# Substitutions in a helical minibinder against human C11orf68

The target, human UPF0696 protein C11orf68: EDGFTAEHLAAEAMAADMDPWLVFDARTTPATELDAWLAKYPPSQVTRYGDPGSPNSEPVGWIAVYGQGYSPNSGDVQGLQAAWEALQTSGRPITPGTLRQLAITHHVLSGKWLMHLAPGFKLDHAWAGIARAVVEGQLQVAKVSPRAKEGGRQVICVYTDDFTDRLGVLEADSAIRAAGIKCLLTYKPDVYTYLGIYRANRWHLCPTLYESRFQLGGSARGSRVLDRANNVELT

The starting design, a 97-residue minibinder: DPEEKEELIEKLIELIRRALERARRLAEEGRVDEAKWLLIKARIIAYIYAEMTGDPELVREVMREAVEILREIAEKTGDPKAEEALKLAEELLKSVE

Structure prediction before any mutation:
């Protein structure tokens, strides 16, 4: 639709992946140091390329917090990509079910809740709440993009370890809402990212598996969650 | 917008070049796992390019370069992880050529 918006965002994310990250790692850093770190590196002030007056003098691709229980999930991404190539030439239908099965077979099960916020207090406050939830153990790992250009929205990614574990994904949504976040959240399994599948694709796949909308007074979780693949409310 | 599309295509190609160059440098330093992840990323970017253009040739070019890089790592280091990754990359390349 909007030409290549998803592809532009993907290219920026790939570039960011290759630059240095600013990381608070709860596995090696005491939780008492988190507030000072958040004050030093608010995402609305950390600049992508180290602008004058920012807290960083070098490029920063991502700002991240790793929880105490975070165990990097390397999954069999090379095998996943190989199976994907074979599937495309096999003549078999490519459906959300086949992507799910590829992900399961190769243990590429991670996914993420995404939120987009403008630079400023609201973004920094949301990030601080998410970072605290990660360090306190309600969430496992999160990252936020740095400030890249004036007026541009930044993204917070909150990871879960198994997109097929619906309860776990919903628990992460609840933890995000408990941190006071009221904006729209969308959930994307990482398998789509590793195969380069974005919104405009020839198979008509939808990389967004779930949407979460804040709901005042209506739900114990504080949100309504929609399964995009089946157009079914889960909450 | 054809002009915006062409700029994005050029950006994707440059990102692939950057990822492959860094993977080769890491390989020369013996940092096999880091090199492997950059090769995976280059392929993801090539997938995006192929979808945008309808042209799969860049994916094949990235696969060929990945085989060359992995072969050099395996020969210089004898690392079993590099040898395994090389065999898989060679098998994959043969399946699409």
């Amino acid at each position: 639709e909007d030409g290549f918006t998803a592809e532009h965002l993907a290219a920026e994310a790939m570039a960011a992946d290759m630059d240095p990250w600013l990381v608070f790692d709860a596995r090696t850093t005491p939780a008492t140091e988190l507030d000072a770190w958040l004050a030093k590196y608010p995402p609305s002030q950390v600049t992508r390329y180290g602008d004058p007056g920012s807290p960083n003098s070098e490029p920063v691709g991502w700002i991240a917090v790793y929880g105490q229980g975070y165990s990097p999930n390397s999954g069999d991404v090379q095998g996943l990509q190989a199976a994907w190539e074979a599937l495309q030439t096999s003549g078999r239908p490519i459906t959300p079910g086949t992507l799910r099965q590829l992900a399961i077979t190769h243990h590429v099960l991670s996914g993420k809740w995404l939120m987009h916020l403008a630079p400023g207090f609201k973004l920094d406050h949301a990030w601080a709440g998410i970072a605290r939830a990660v360090v306190e153990g309600q969430l496992q790992v999160a990252k936020v993009s740095p400030r890249a250009k004036e007026g541009g929205r930044q993204v917070i990614c909150v990871y879960t370890d198994d997109f097929t574990d619906r309860l776990g994904v919903l628990e992460a949504d609840s933890a995000i809402r408990a941190a006071g976040i009221k904006c729209l959240l969308t959930y994307k399994p990482d398998v789509y990212t590793y195969l380069g599948i974005y919104r405009a694709n020839r198979w008509h796949l939808c990389p967004t598996l779930y949407e979460s909308r804040f709901q005042l007074g209506g739900s114990a979780r504080g949100s309504r969650v929609l399964d995009r693949a089946n157009n079914v409310e889960l909450t | 917008d054809p002009e915006e599309k062409e700029e994005l295509i050029e950006k994707l190609i440059e990102l692939i070049r950057r990822a492959l160059e860094r993977a080769r440098r890491l390989a020369e330093e013996g940092r096999v796992d880091e090199a492997k992840w950059l090769l995976i990323k280059a392929r993801i970017i090539a997938y995006i390019y192929a979808e945008m253009t309808g042209d799969p040739e860049l994916v094949r070019e990235v696969m060929r370069e990945a085989v060359e890089i992995l072969r050099e790592i395996a020969e210089k280091t004898g690392d079993p992880k590099a040898e395994e990754a090389l065999k898989l990359a060679e098998e994959l390349l043969k399946s699409v050529e």

The site is largely helical. Binder helix 1 lies along the target's Phe4 to Met18 stretch. Helix 2 crosses the centre, placing Trp37, Ile40, Ile44, Ile45 and Tyr47 against a hydrophobic surface that includes target Met14, Val77, Trp84 and Tyr194. Helices 3 and 4 meet a more polar edge around target Gln78, Ala82 and Glu85.

All structures and binding outcomes here are computed predictions, and none comes from an experiment. Each trial alters the best binder so far, called the parent sequence.

1. With leucine in place of Arg43 and alanine in place of Leu92, computed binding goes up. Leu43 rests against target Gln81 without arginine's hydrogen bond, while the binder's Ile40 backbone gains one to that residue. Ala92 keeps contact with target Ala82 but leaves target Glu85. A smaller side chain may let the helices settle together, though neither substitution is tested alone. Both carry forward.

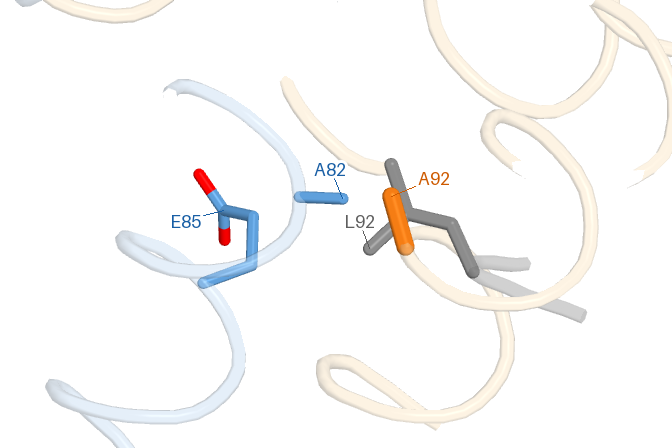
Alanine (orange) in place of Leu92 (gray), with target Ala82 and Glu85 in blue. Only one of the repeated predictions is pictured each time, with dashes for its possible hydrogen bonds; the text goes by what most predictions agree on, which may be fewer bonds.

2. Arginine in place of both Leu43 and Ala92 has a negative predicted effect. Arg43 forms a salt bridge with target Glu85, and Arg92 reaches target Gln78, but binder Ala85 and Leu88 lose their hold on that glutamine. The long side chain at 92 may displace its neighbours.

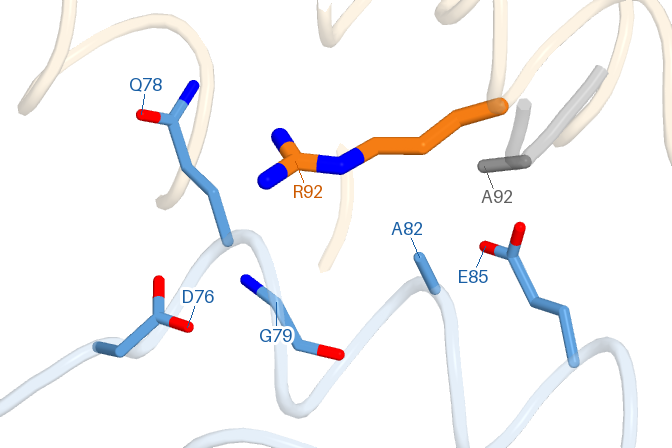
Arginine in place of Ala92, with target Asp76, Gln78, Gly79, Ala82 and Glu85.

3. Phenylalanine in place of Leu12 and asparagine in place of Ile40 send computed binding down. Phe12 meets target Glu7 and Ala11, where leucine only grazes the latter. Asn40 still touches target Val77, but the backbone hydrogen bond to target Gln81 disappears, as does binder Trp37's contact with target Tyr194. A polar amide may suit this hydrophobic patch poorly, or the new ring may shift helix 1.

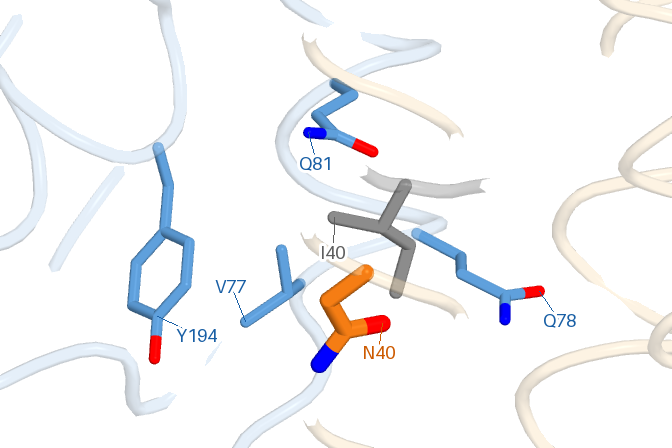
Asparagine in place of Ile40, with target Val77, Gln78, Gln81 and Tyr194.

4. For arginine in place of Leu43 with valine in place of Ala92, the predicted effect is negative. Position 43 stays against target Gln81, although binder Ile40 loses its hydrogen bond there. Val92 adds contact with target Glu85 as binder Met63 loses it. Again, extra bulk at 92 is a plausible cause.

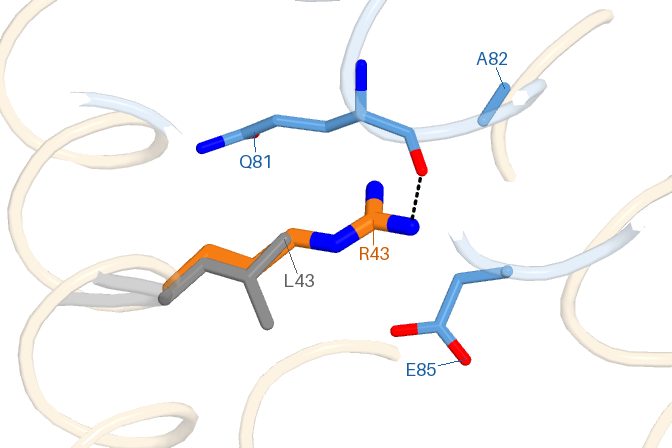
Arginine in place of Leu43, with target Gln81, Ala82 and Glu85.

5. This trial puts arginine in place of Leu43 and glutamine in place of Leu70, and computed binding goes up. Position 43 still lies against target Gln81, and position 70 still skims target Gln78, so their own contacts do not explain the gain. Elsewhere, contacts shift both ways. Arg43 appears acceptable alongside Ala92, which points toward position 92 in trials 2 and 4. Both substitutions enter the parent sequence.

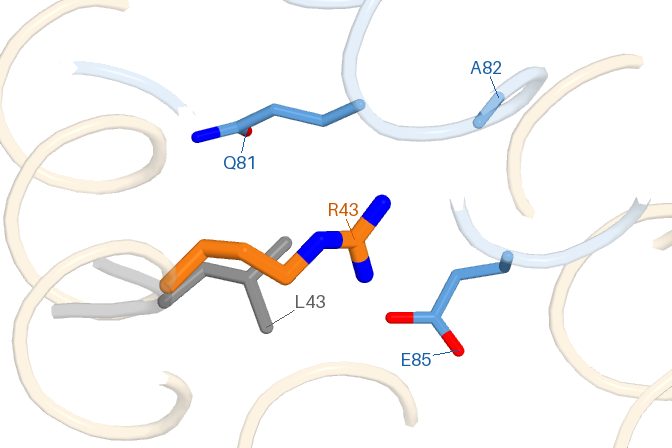
Arginine in place of Leu43, beside target Gln81, Ala82 and Glu85.

6. Glutamine in place of Glu51 leaves computed binding about level. The salt bridge and hydrogen bond to target Arg202 give way to a hydrogen bond with the backbone of target Ala200. The charge seems dispensable when another polar contact is available. The parent sequence keeps Glu51.

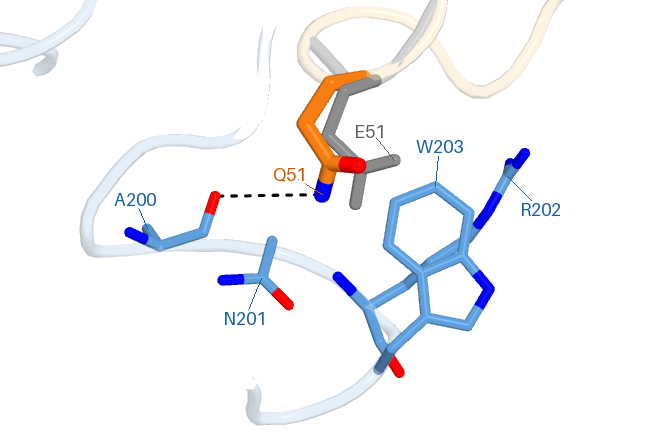
Glutamine in place of Glu51, with target Ala200, Asn201, Arg202 and Trp203.

7. With phenylalanine in place of Leu39 and leucine in place of Gln70, computed binding goes down. Neither residue at 39 touches the target consistently, and position 70 stays marginal. Binder Lys36 and Ile40 both lose target Gln78, suggesting an indirect disturbance of helix 2.

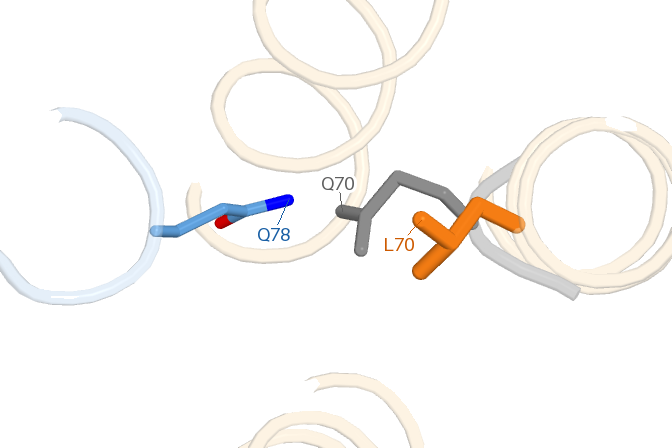
Leucine in place of Gln70, with target Gln78.

8. Methionine in place of Arg43, paired with leucine in place of Gln70, has a negative predicted effect. Met43 only brushes target Gln81 and Glu85, whereas arginine rests on the former. Position 70 remains peripheral, and binder Trp37 loses target Val77. Looser packing may be responsible; lost charge alone is a doubtful explanation, given Leu43 in trial 1.

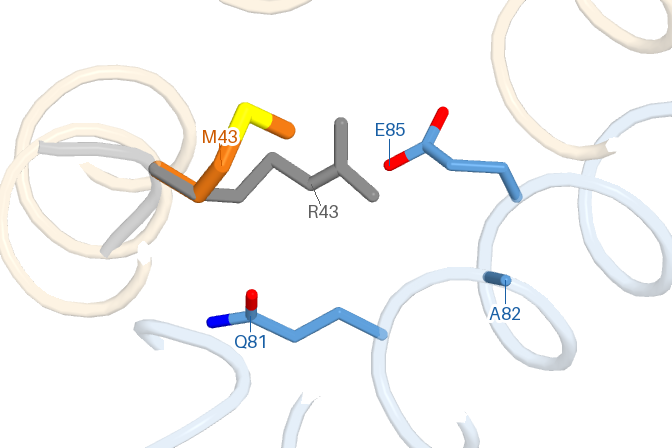
Methionine in place of Arg43, with target Gln81, Ala82 and Glu85.

9. Leucine in place of Gln70 and arginine in place of Ala85 make little difference to computed binding. Binder position 85, previously without a lasting contact, now touches target Gln78 and hydrogen-bonds to it through its own backbone. Binder Lys36 and Ile40 lose that same glutamine, perhaps an even trade. Neither substitution is kept.

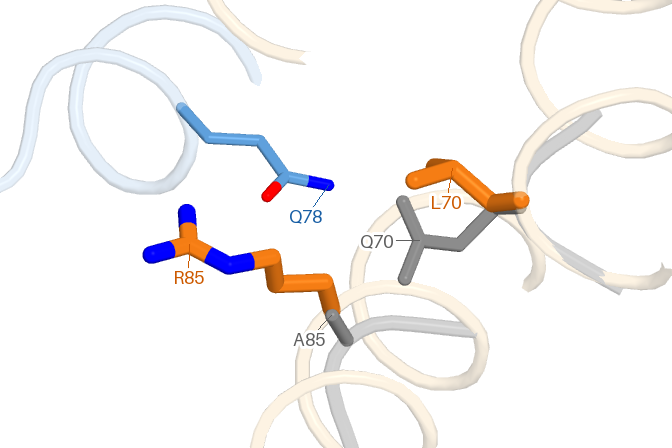
Arginine in place of Ala85 and leucine in place of Gln70, with target Gln78.

10. For leucine in place of Gln70 with arginine in place of Val96, the predicted effect is slightly positive. Valine simply touches target Glu85, while the positively charged arginine adds a salt bridge. Binder Ser95 also reaches that glutamate, and the binder's Ala85 backbone regains its hydrogen bond to target Gln78. Leu70 brings no gain in the previous three pairings, making Arg96 the likelier contributor. Both carry forward.

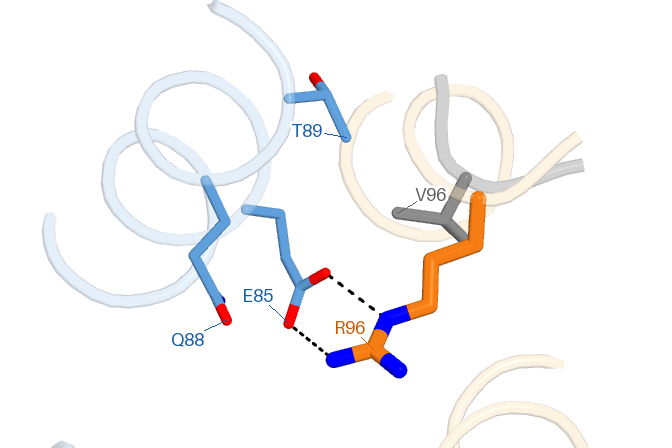
Arginine in place of Val96, with target Glu85, Gln88 and Thr89.

11. With leucine in place of Tyr49 and valine in place of Arg96, computed binding holds roughly steady. Position 49 has no stable target contact either way. The salt bridge to target Glu85 goes, while binder Asp1 picks up target Asp2. Either the bridge is worth little or other changes offset its loss. The parent sequence stands.

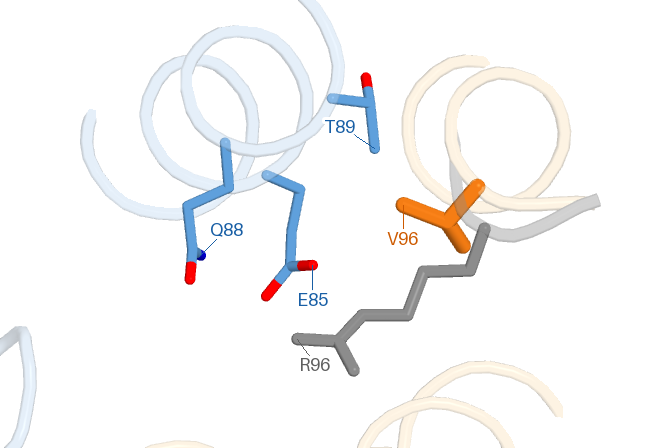
Valine in place of Arg96, with target Glu85, Gln88 and Thr89.

12. Isoleucine in place of both Met63 and Arg96 has an essentially neutral predicted effect. Both positions still touch target Glu85, without the salt bridge. Binder Tyr47 gains a hydrogen bond to the backbone of target Gln81, which may compensate. Neither isoleucine is retained.

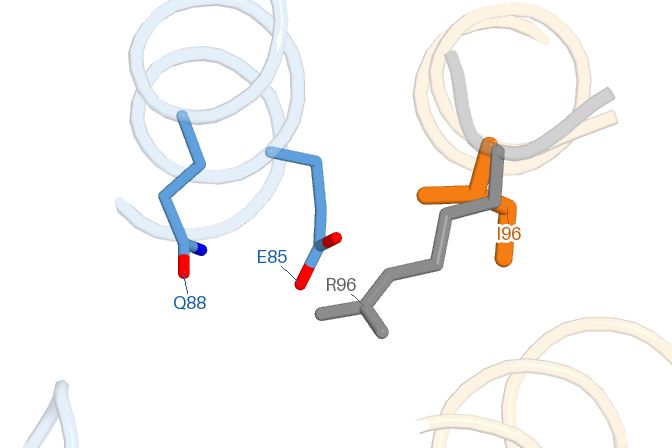
Isoleucine in place of Arg96, with target Glu85 and Gln88.

13. Leucine in place of Val67 and valine in place of Arg96 take computed binding down slightly. Position 67 makes no persistent target contact before or after. Binder Arg43 takes over the salt bridge to target Glu85, but binder Ile40, Leu88 and Ser95 each lose a contact along that target helix, possibly loosening this edge.

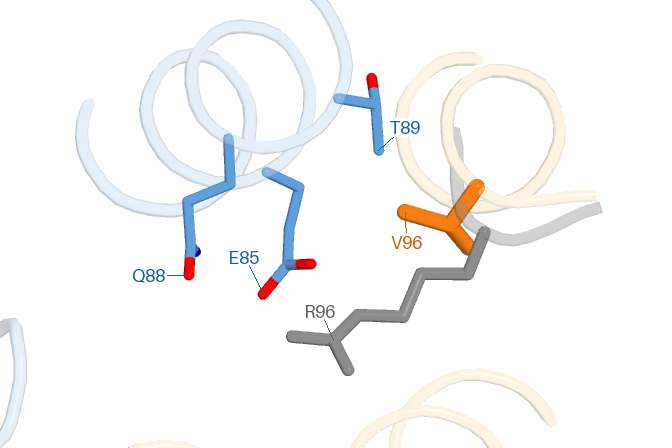
Valine in place of Arg96, beside target Glu85, Gln88 and Thr89.

14. With phenylalanine in place of Tyr49 and valine in place of Arg96, the predicted effect is slightly negative. Position 49 remains off the interface, and the contact changes match those in trial 13. That implicates the shared loss of Arg96, although trials 11 and 12 suggest its contribution is modest.

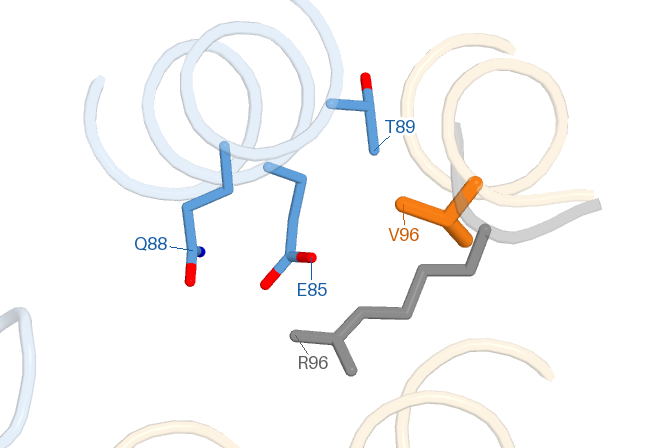
Valine in place of Arg96, shown with target Glu85, Gln88 and Thr89.

The best design overall comes from trial 10: DPEEKEELIEKLIELIRRALERARRLAEEGRVDEAKWLLIKARIIAYIYAEMTGDPELVREVMREAVEILREIAEKTGDPKAEEALKLAEEALKSRE

Its computed binding is far above that of the starting design, and its interface is confidently predicted. Positions 43 and 70 have returned to their original residues, leaving only alanine in place of Leu92 and arginine in place of Val96, both on helix 4.

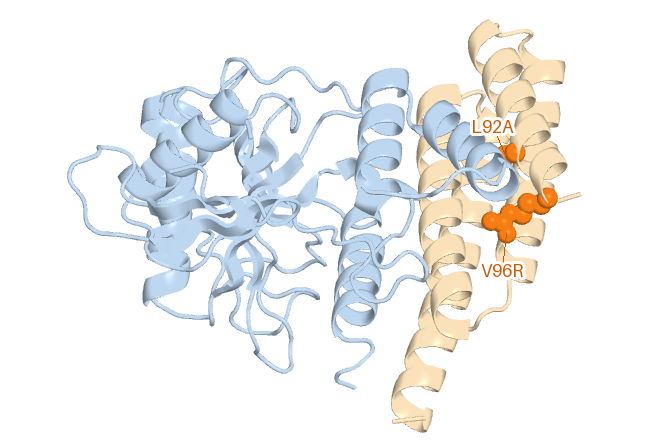
The final complex, with the target pale blue, the binder pale orange and the side chains that differ from the start as orange spheres.

Against this target, the predictions favor a hydrophobic face on helix 2: Trp37 and Ile40 over target Val77, Ile44 and Ile45 on target Met14, Tyr47 against target Trp84, and Ile48 by target Tyr198. Around it, binder Lys11, Lys41 and Glu51 pair with target Glu12, Asp17 and Arg202, respectively, though glutamine serves about equally at 51. Most of these positions are never varied, so their importance is inferred from modelled contacts.

At the polar edge, the predictions favor a small residue at 92 facing target Ala82, a side chain at 43 that rests against target Gln81 and, mildly, arginine at 96 beside target Glu85. They lean against bulk at 92, methionine at 43, asparagine at 40 and phenylalanine at 12 or 39, with the caution that each is judged only alongside a second substitution.